Q: The target is acetyl-coenzyme A synthetase from Mycolicibacterium, possibly just one domain of it: MSALLTAHWNTVTGALWVKCTSSGDVIADVNGVVDELGAYAALTSAGFSRRANWLIVPGAPHLRSLDVTRTA

The starting design is an 87-residue minibinder: SNNNKGFVTYWADVVFKGKTHRGVLVINKVTKRAEVFIRVGDKVIIATAAITLKDGLPVDFEILEAEPKYVELVRAFVKRVLEEVNN

A model of the two together, with the target as the first chain:
């Protein structure tokens, strides 16, 4: 399995971060993300492209996750 | 400079067919490609465009990818952004 990148967004705190699943490293970190449009804008501006729509993290109603790739 | 620092973001509201839509245009100033995100009801639609920059400001565009039923909304939105940026 190649390295997977997952974006996480806390809809309450406004924190958004991108994590490399294999290493656990946070490779991007953005604050002040207050809505879904802002979340897409933040990801794109940080150089990541979405592969799907935001999903609610099971057991964590304030957290969203999204698989991403680096933008070519 | 670094590729991640080559992005610029513009927010606007556009009125289209009697409804107001909030959206965001994110331009990669290096590649001159942009992603467009627009709220339609409770969903966000996504499109891509090529952007012509003059002195670092967007002055023209061409829609590259958009779902056919949203092409005109996307065009209206990007035009609105350009109007706000360039007067």
């Amino acid at each position: 399995m190649s390295a997977l990148l997952t974006a996480h967004w806390n809809t309450v705190t406004g924190a958004l971060w991108v994590k490399c699943t294999s290493s656990g490293d946070v490779i991007a970190d953005v604050n002040g993300v207050v809505d879904e449009l802002g979340a897409y804008a933040a990801l794109t501006s940080a150089g990541f492209s979405r592969r799907a729509n935001w999903l609610i993290v099971p057991g964590a109603p304030h957290l969203r996750s999204l698989d991403v790739t680096r933008t070519a | 400079s670094n590729n991640n620092k080559g992005f610029v973001t513009y927010w606007a509201d556009v009125v289209f067919k009697g409804k107001t839509h909030r959206g965001v245009l994110v331009i990669n100033k290096v590649t001159k490609r942009a992603e467009v995100f627009i709220r339609v009801g409770d969903k966000v639609i996504i499109a891509t465009a090529a952007i012509t920059l003059k002195d670092g400001l967007p002055v023209d565009f061409e829609i590259l990818e958009a779902e056919p039923k949203y092409v005109e909304l996307v065009r209206a939105f990007v035009k609105r952004v350009l109007e706000e940026v360039n007067n």

How does it sit on the target?

A: All structures and binding effects here are computed predictions, not measurements. The binder lays its sheet across the target helix running from Glu36 to Ala46. Binder Trp11, Arg22 and Val44 gather around target Leu37, binder Phe37 and Ile46 meet target Tyr40, and binder Phe7 and Thr9 reach target Ser45. Each trial modifies the best design so far, called the parent.

Q: The first trial makes V15E in the binder's first strand and T31V in a loop. Neither original residue steadily touches the target. Could this cost the binder some grip?

A: No, the predicted grip stays as before. The new residues also make no steady contact, which probably explains the tolerance. The parent is kept.

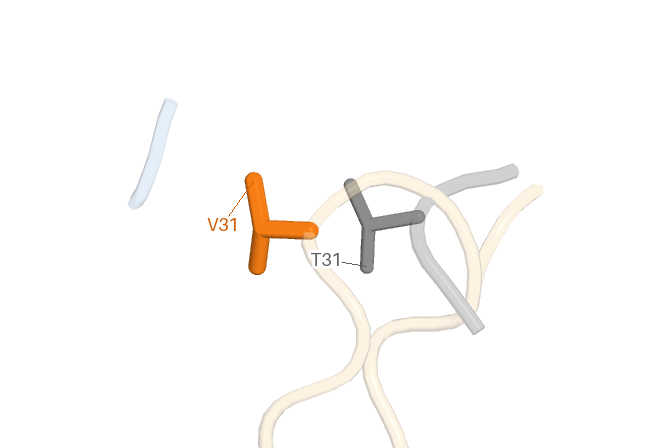
Binder substitution T31V, with the old side chain gray and the new one orange; target residues, blue in other close-ups, are too distant to appear. Each close-up shows one of several predicted models, with close polar atoms joined by dashes; the text goes by what most predictions agree on, which may be fewer bonds.

Q: Binder Val44, in the fourth strand, rests against target Glu36, Leu37 and Tyr40. Is the V44N variant going to bind worse?

A: Yes, it is predicted to bind worse and is dropped. No reliable bound arrangement emerges. Polar asparagine probably suits the leucine and aromatic ring less well than valine does.

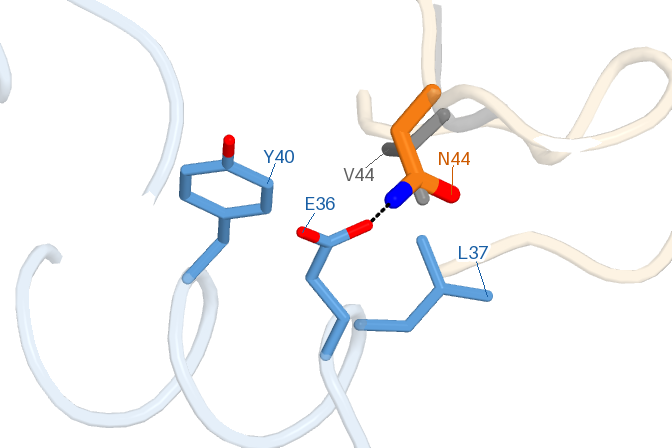
Binder substitution V44N beside target Glu36, Leu37 and Tyr40.

Q: In the binder's sheet, Trp11 covers target Leu37 and Gly38, while Val26 meets target Ala41 and Thr44. Imagine the parent with only W11Y and V26Y. How would its affinity compare?

A: Predicted affinity is far lower, and the variant cannot be placed with confidence. Tyrosine might cover less surface than tryptophan at position 11 or crowd the helix at position 26, but the effects cannot be separated.

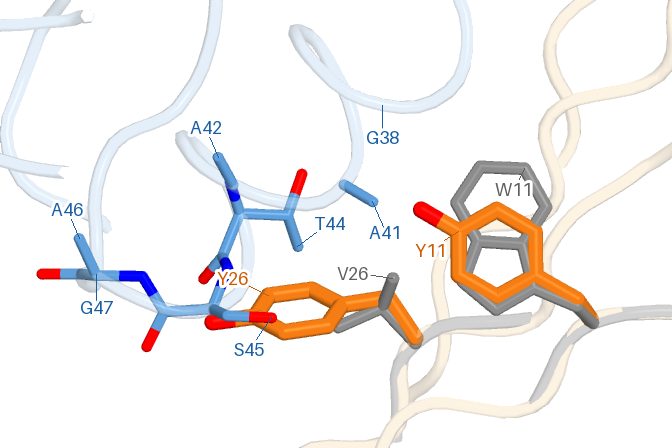
Binder substitutions W11Y and V26Y, laid onto the parent's pose, near target Gly38, Ala41, Thr44 and Ser45.

Q: Binder Phe7 lies against target Ser45 and Gly47. Binder Arg39, in the third strand, grazes target Glu36 and Leu37, which binder Val44 also touches. How would F7N, R39L and V44H change engagement?

A: They greatly weaken predicted engagement, leaving no dependable pose. Losing hydrophobic packing at positions 7 and 44 is a plausible cause, consistent with V44N, though no single substitution can be blamed.

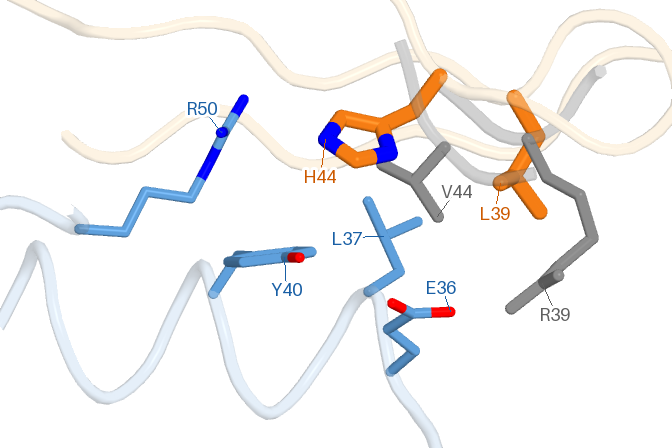
Binder substitutions V44H and R39L with target Glu36, Leu37, Tyr40 and Arg50.

Q: On neighboring binder strands, Phe37 touches target Tyr40, and Ile46 touches target Tyr40 and Arg50. Is F37W with I46W a gain-of-affinity pair?

A: No, computed affinity is about unchanged. Binder Trp37 contacts target Tyr40 and Arg50 and hydrogen-bonds to Thr44, while binder Trp46 only brushes Arg50. Binder Glu35 gains a hydrogen bond to target Thr44, and binder Arg39 a salt bridge to target Glu36. These gains may just offset poorer packing at position 46.

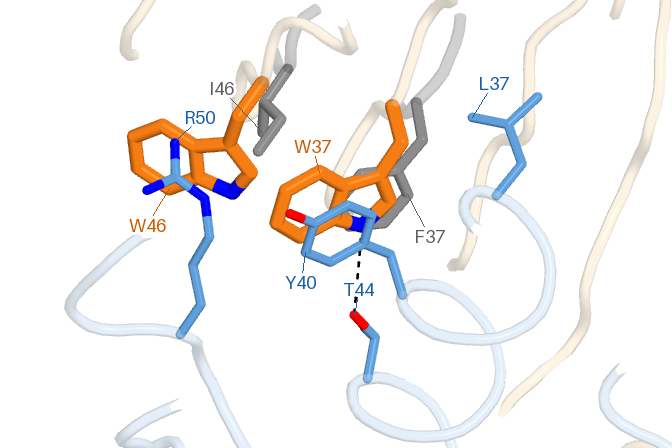
Binder substitutions F37W and I46W with target Leu37, Tyr40, Thr44 and Arg50.

Q: Could F7M, replacing the first-strand ring that lies on target Ser45 and Gly47, loosen the binder's grip?

A: No, the modelled grip holds about steady. Binder Met7 lies against target Thr44 and Ser45, and binder Phe37 also reaches Thr44. A flexible hydrophobic chain seems an adequate substitute for the ring, but it is not adopted in this trial.

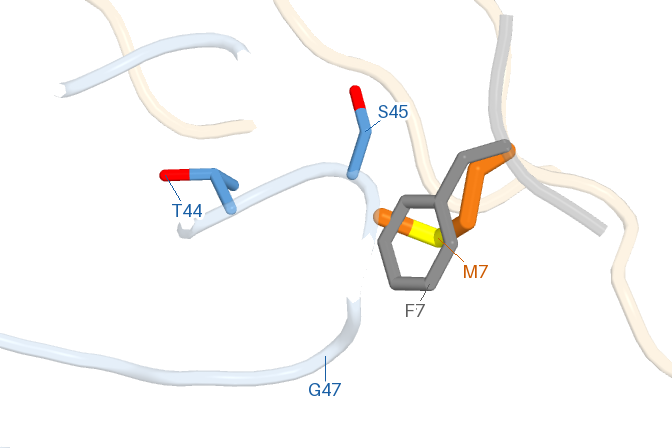
Binder substitution F7M beside target Thr44, Ser45 and Gly47.

Q: W11Q replaces the binder's ring over target Leu37 and Gly38, and V26I enlarges its valine against target Ala41 and Thr44. Will this variant bind worse?

A: Yes, far worse in the prediction, with no trustworthy pose. Both variants lacking binder Trp11 fare badly, suggesting that its broad ring matters. Both also enlarge residue 26, however, so crowding is an equally possible explanation.

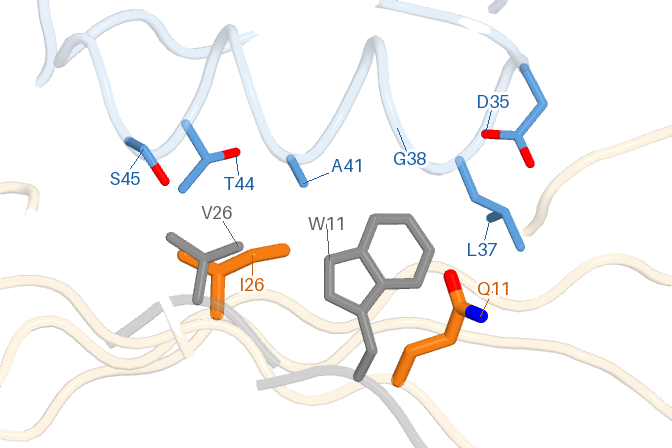
Binder substitutions W11Q and V26I near target Leu37, Gly38, Ala41 and Thr44.

Q: Binder loop residue Asn4 skims target Ser45 and Ala46, and binder Arg39 skims target Glu36 and Leu37. Picture a version differing only by N4S and R39E. How does its affinity compare?

A: It is predicted to be comparable. Binder Ser4 has no steady contact, and binder Glu39 leans on target Leu37 but sits near the like charge of target Asp35. Binder Phe37 gains contact with target Thr44, while binder Thr9 loses its hydrogen bond to target Ser45. These changes may cancel out. The starting design remains the parent.

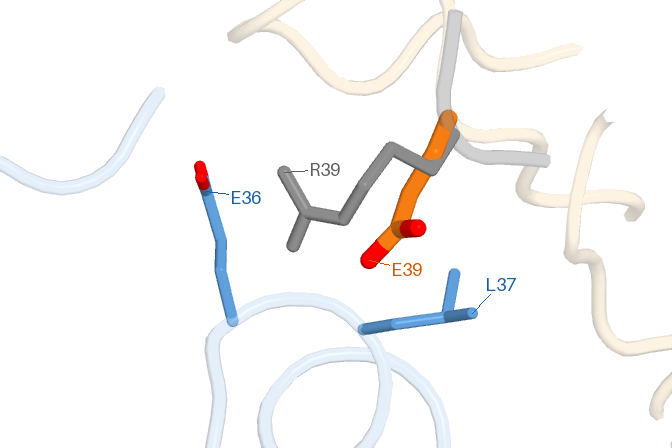
Binder substitution R39E beside target Glu36 and Leu37.

Q: Asn2, in the binder's N-terminal loop, has no steady target contact. How would N2W change engagement?

A: It strengthens predicted engagement, and this variant becomes the parent. Binder Trp2 nestles among target Leu16, Val18, Ala28, Asp29 and Val30 in the strands and Ala42, Leu43 and Ala46 in the helix, hydrogen-bonding to the Ala42 backbone. Burying a large ring in this mostly hydrophobic pocket probably outweighs losses elsewhere, including binder Thr9's hydrogen bond.

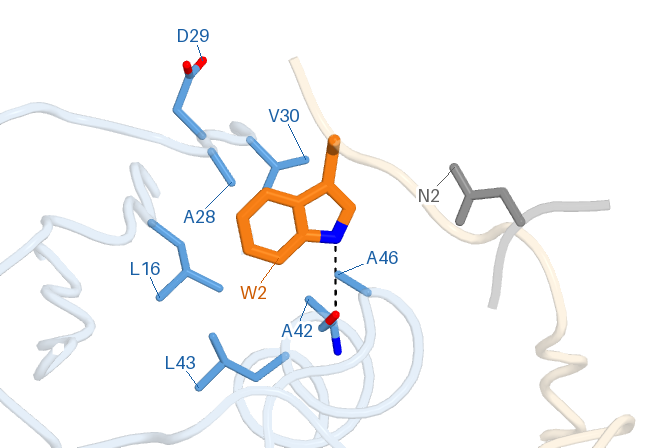
Binder substitution N2W, with the old binder laid onto the new pose, among target Leu16, Val30, Ala42, Leu43 and Ala46.

Q: Binder Trp2 now occupies that pocket, and binder Val24, in the second strand, touches target Leu37 and Ala41. Do W2F and V24I bring a gain in affinity?

A: No, computed affinity falls sharply, and no convincing pose remains. Phenylalanine is smaller and lacks tryptophan's hydrogen-bond donor, while isoleucine may crowd the target helix. Either or both could be responsible.

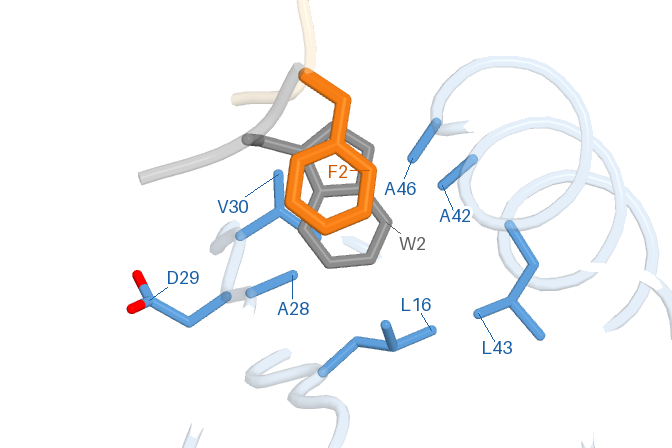
Binder substitution W2F among target Leu16, Val30, Ala42, Leu43 and Ala46.

Q: W2N and V24A change those same pocket and helix contacts, and V30D changes a binder loop residue with no steady contact. Could the three together cost some grip?

A: No, the predicted grip is about the same, and the parent stays. Binder Asn2 and Asp30 make no steady contact, and Ala24 only grazes target Leu37 and Ala41. Binder Val26 and Phe37 gain contact with target Ala41. A smaller residue 24 might let the sheet settle closer, but the contacts do not fully explain why losing Trp2 is tolerated.

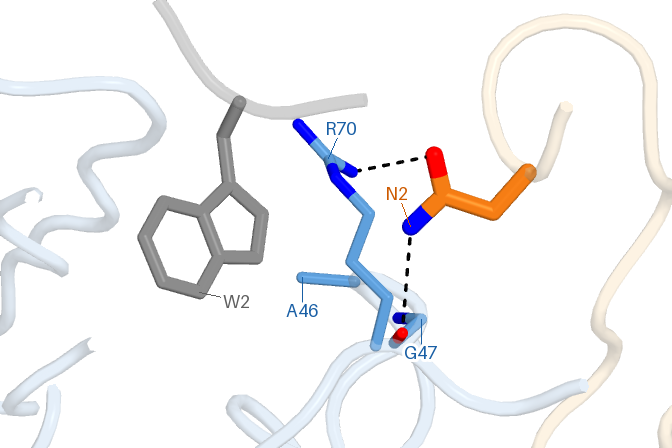
Binder substitution W2N, with the old binder laid onto the new pose, near target Ala46, Gly47 and Arg70.

Q: Lys79 sits in the binder's helix without a steady target contact. Is the K79R variant going to bind worse?

A: No, it is expected to bind about equally. Arginine keeps the charge and likewise stays off the target, which probably explains why. The parent keeps its lysine.

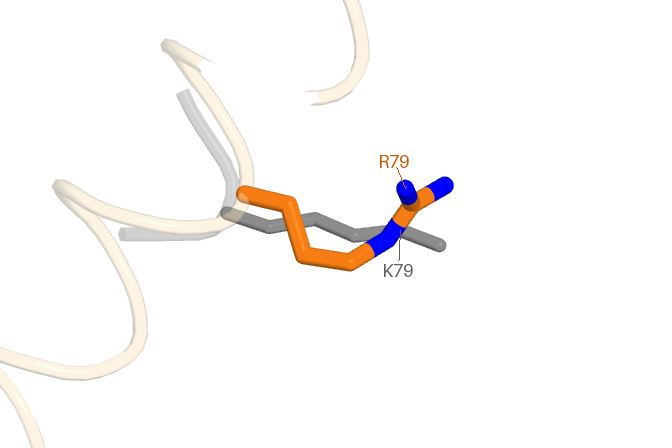
Binder substitution K79R, with no target residue near enough to draw.

Q: In the binder's sheet, Arg22 rests on target Leu37, and Phe37 on target Tyr40 and Thr44. Imagine changing only R22E and F37Y. How would affinity compare?

A: Predicted affinity is roughly unchanged, so neither is kept. Binder Glu22 still touches target Leu37 but lies near negatively charged Asp35. Binder Tyr37 keeps the contact with target Tyr40 and hydrogen-bonds to Thr44. The bond may balance the repulsion, or both may matter little.

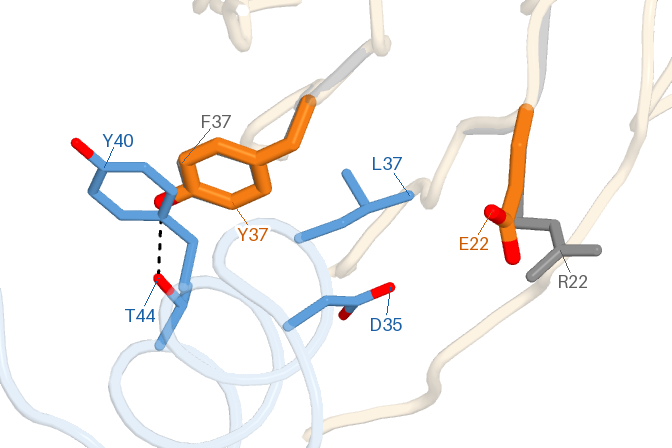
Binder substitutions F37Y and R22E with target Asp35, Leu37, Tyr40 and Thr44.

Q: Binder Ser1 hydrogen-bonds through its backbone to target Asp29, binder Asn4 touches target Ser45, and binder Arg39 brushes target Asp35, Glu36 and Leu37. How would S1F, N4W and R39M alter engagement?

A: They weaken modelled engagement. Binder Phe1 has no steady contact, and Met39 only skims target Leu37. Binder Trp4 gains a backbone hydrogen bond with target Ser45 and rests on Ala46. Losing the hold on target Asp29 may outweigh that gain, although this trial does not isolate it.

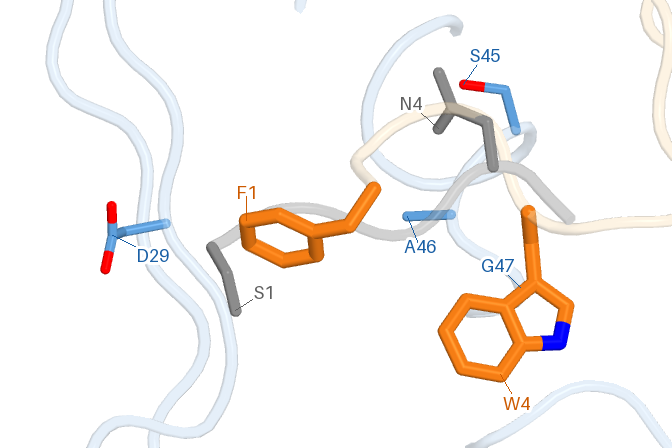
Binder substitutions N4W and S1F with target Asp29, Ser45, Ala46 and Gly47.

Q: S1A, F37L and R39V alter the binder's serine at target Asp29, its ring on target Tyr40 and Thr44, and its arginine near target Glu36. Is this a gain-of-affinity combination?

A: No, predicted affinity drops steeply, and the binder's placement becomes uncertain. Variants with tryptophan or tyrosine at position 37 hold up, so losing the aromatic ring is a reasonable suspect, but the other substitutions may contribute.

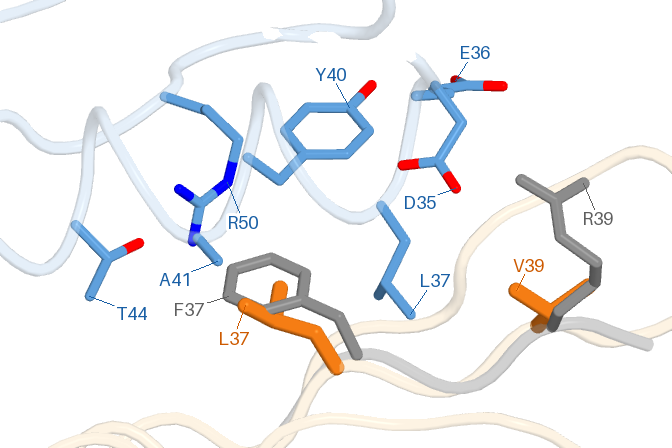
Binder substitutions F37L and R39V near target Glu36, Leu37, Tyr40 and Thr44.

Q: Binder Asn4 touches target Ser45, binder Phe7 meets target Ser45 and Gly47, and binder Ile46 meets target Tyr40 and Arg50. Could N4L, F7M and I46Y cost some grip?

A: No, the predicted grip tightens greatly, and all three join the parent. Binder Leu4 forms a backbone hydrogen bond with target Ser45 and covers Ala46 and Gly47. Binder Met7 meets target Thr44 and Ser45, binder Tyr46 lies against target Arg50, and binder Glu35 gains hydrogen bonds to target Thr44 and Ser49. A closer fit around the helix end is a likely reason. F7M alone is neutral in the starting design, but credit here belongs to the combination.

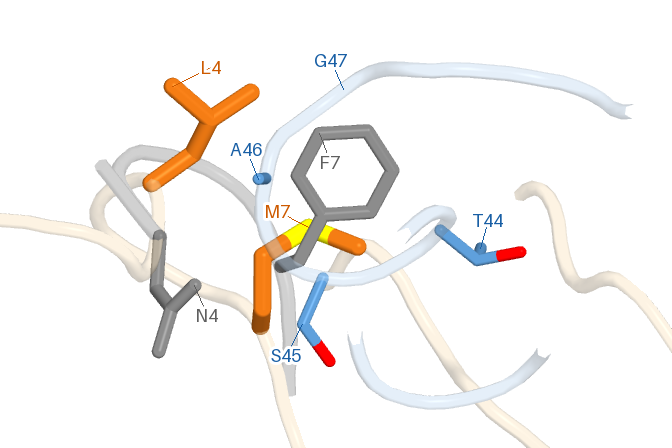
Binder substitutions N4L and F7M with target Thr44, Ser45, Ala46 and Gly47.

Q: L4D replaces that leucine on target Ser45, Ala46 and Gly47, and K43R changes a fourth-strand binder residue without steady contact. Will the variant bind worse?

A: Yes, predicted binding is far worse. Neither new residue holds the target. Binder Glu35 loses its hydrogen bond to target Thr44, and binder Arg39 loses a salt bridge to target Glu36. Aspartate is the likelier cause, since a negative charge is costly to bury beside the carbonyls at a helix's C-terminal end, but it is not tried alone.

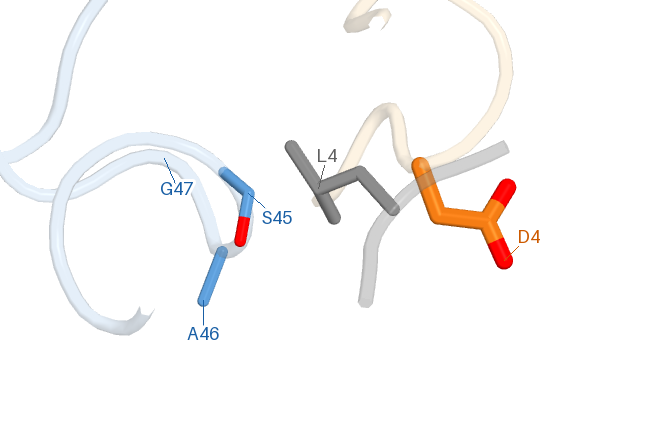
Binder substitution L4D beside target Ser45, Ala46 and Gly47.

Q: Binder Lys32, in the third strand, and Val85, in the helix, have no steady target contacts. Imagine the parent with only K32G and V85A. How would its affinity compare?

A: Predicted affinity is higher, and both are kept. Neither new residue steadily touches the target, but binder Arg33 now reaches target Thr71, and binder Val24 regains target Leu37. Glycine might let the neighboring arginine shift, though the contacts do not establish a cause.

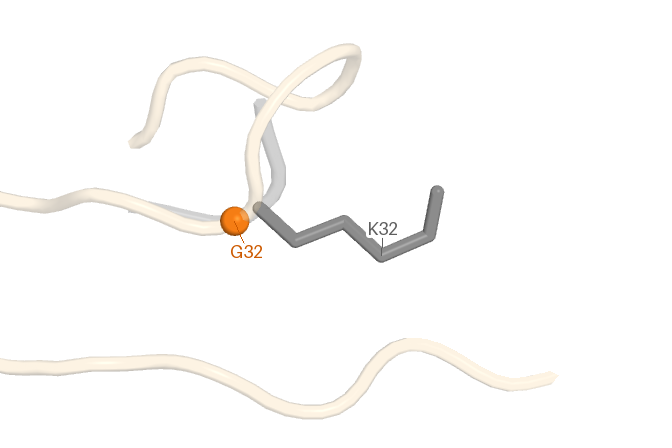
Binder substitution K32G, with no target residue near enough to draw.

Q: Which design comes out best overall?

A: The one carrying N2W, N4L, F7M, K32G, I46Y and V85A. It is predicted to bind far better than the start, with a confidently modelled interface. Its sequence is: SWNLKGMVTYWADVVFKGKTHRGVLVINKVTGRAEVFIRVGDKVIYATAAITLKDGLPVDFEILEAEPKYVELVRAFVKRVLEEANN

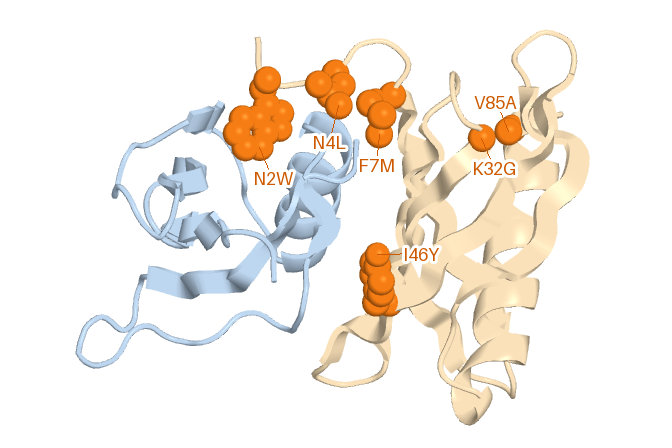
The final complex, with the target pale blue, the binder pale orange and side chains that differ from the start as orange spheres.

Q: What does this target want from a binder?

A: The predictions favor a largely hydrophobic sheet over the target helix, extended by an N-terminal loop. In that loop, they favor tryptophan at binder position 2 for the pocket beside target Ala42, although one combination manages without it. Leucine at 4 suits the helix end, in company with methionine at 7 and tyrosine at 46.

Across the binder's sheet, they favor tryptophan at 11, compact residues at 24 and 26, an aromatic ring at 37 against target Tyr40, and valine at 44. Binder Thr9, Glu35 and Arg39 add polar contacts.

The clearest thing to avoid is a polar replacement for binder Val44. With less certainty, because the substitutions come in groups, the predictions also disfavor aspartate at 4, extra bulk at 24 or 26, leucine at 37, and replacing binder Ser1 or Trp11.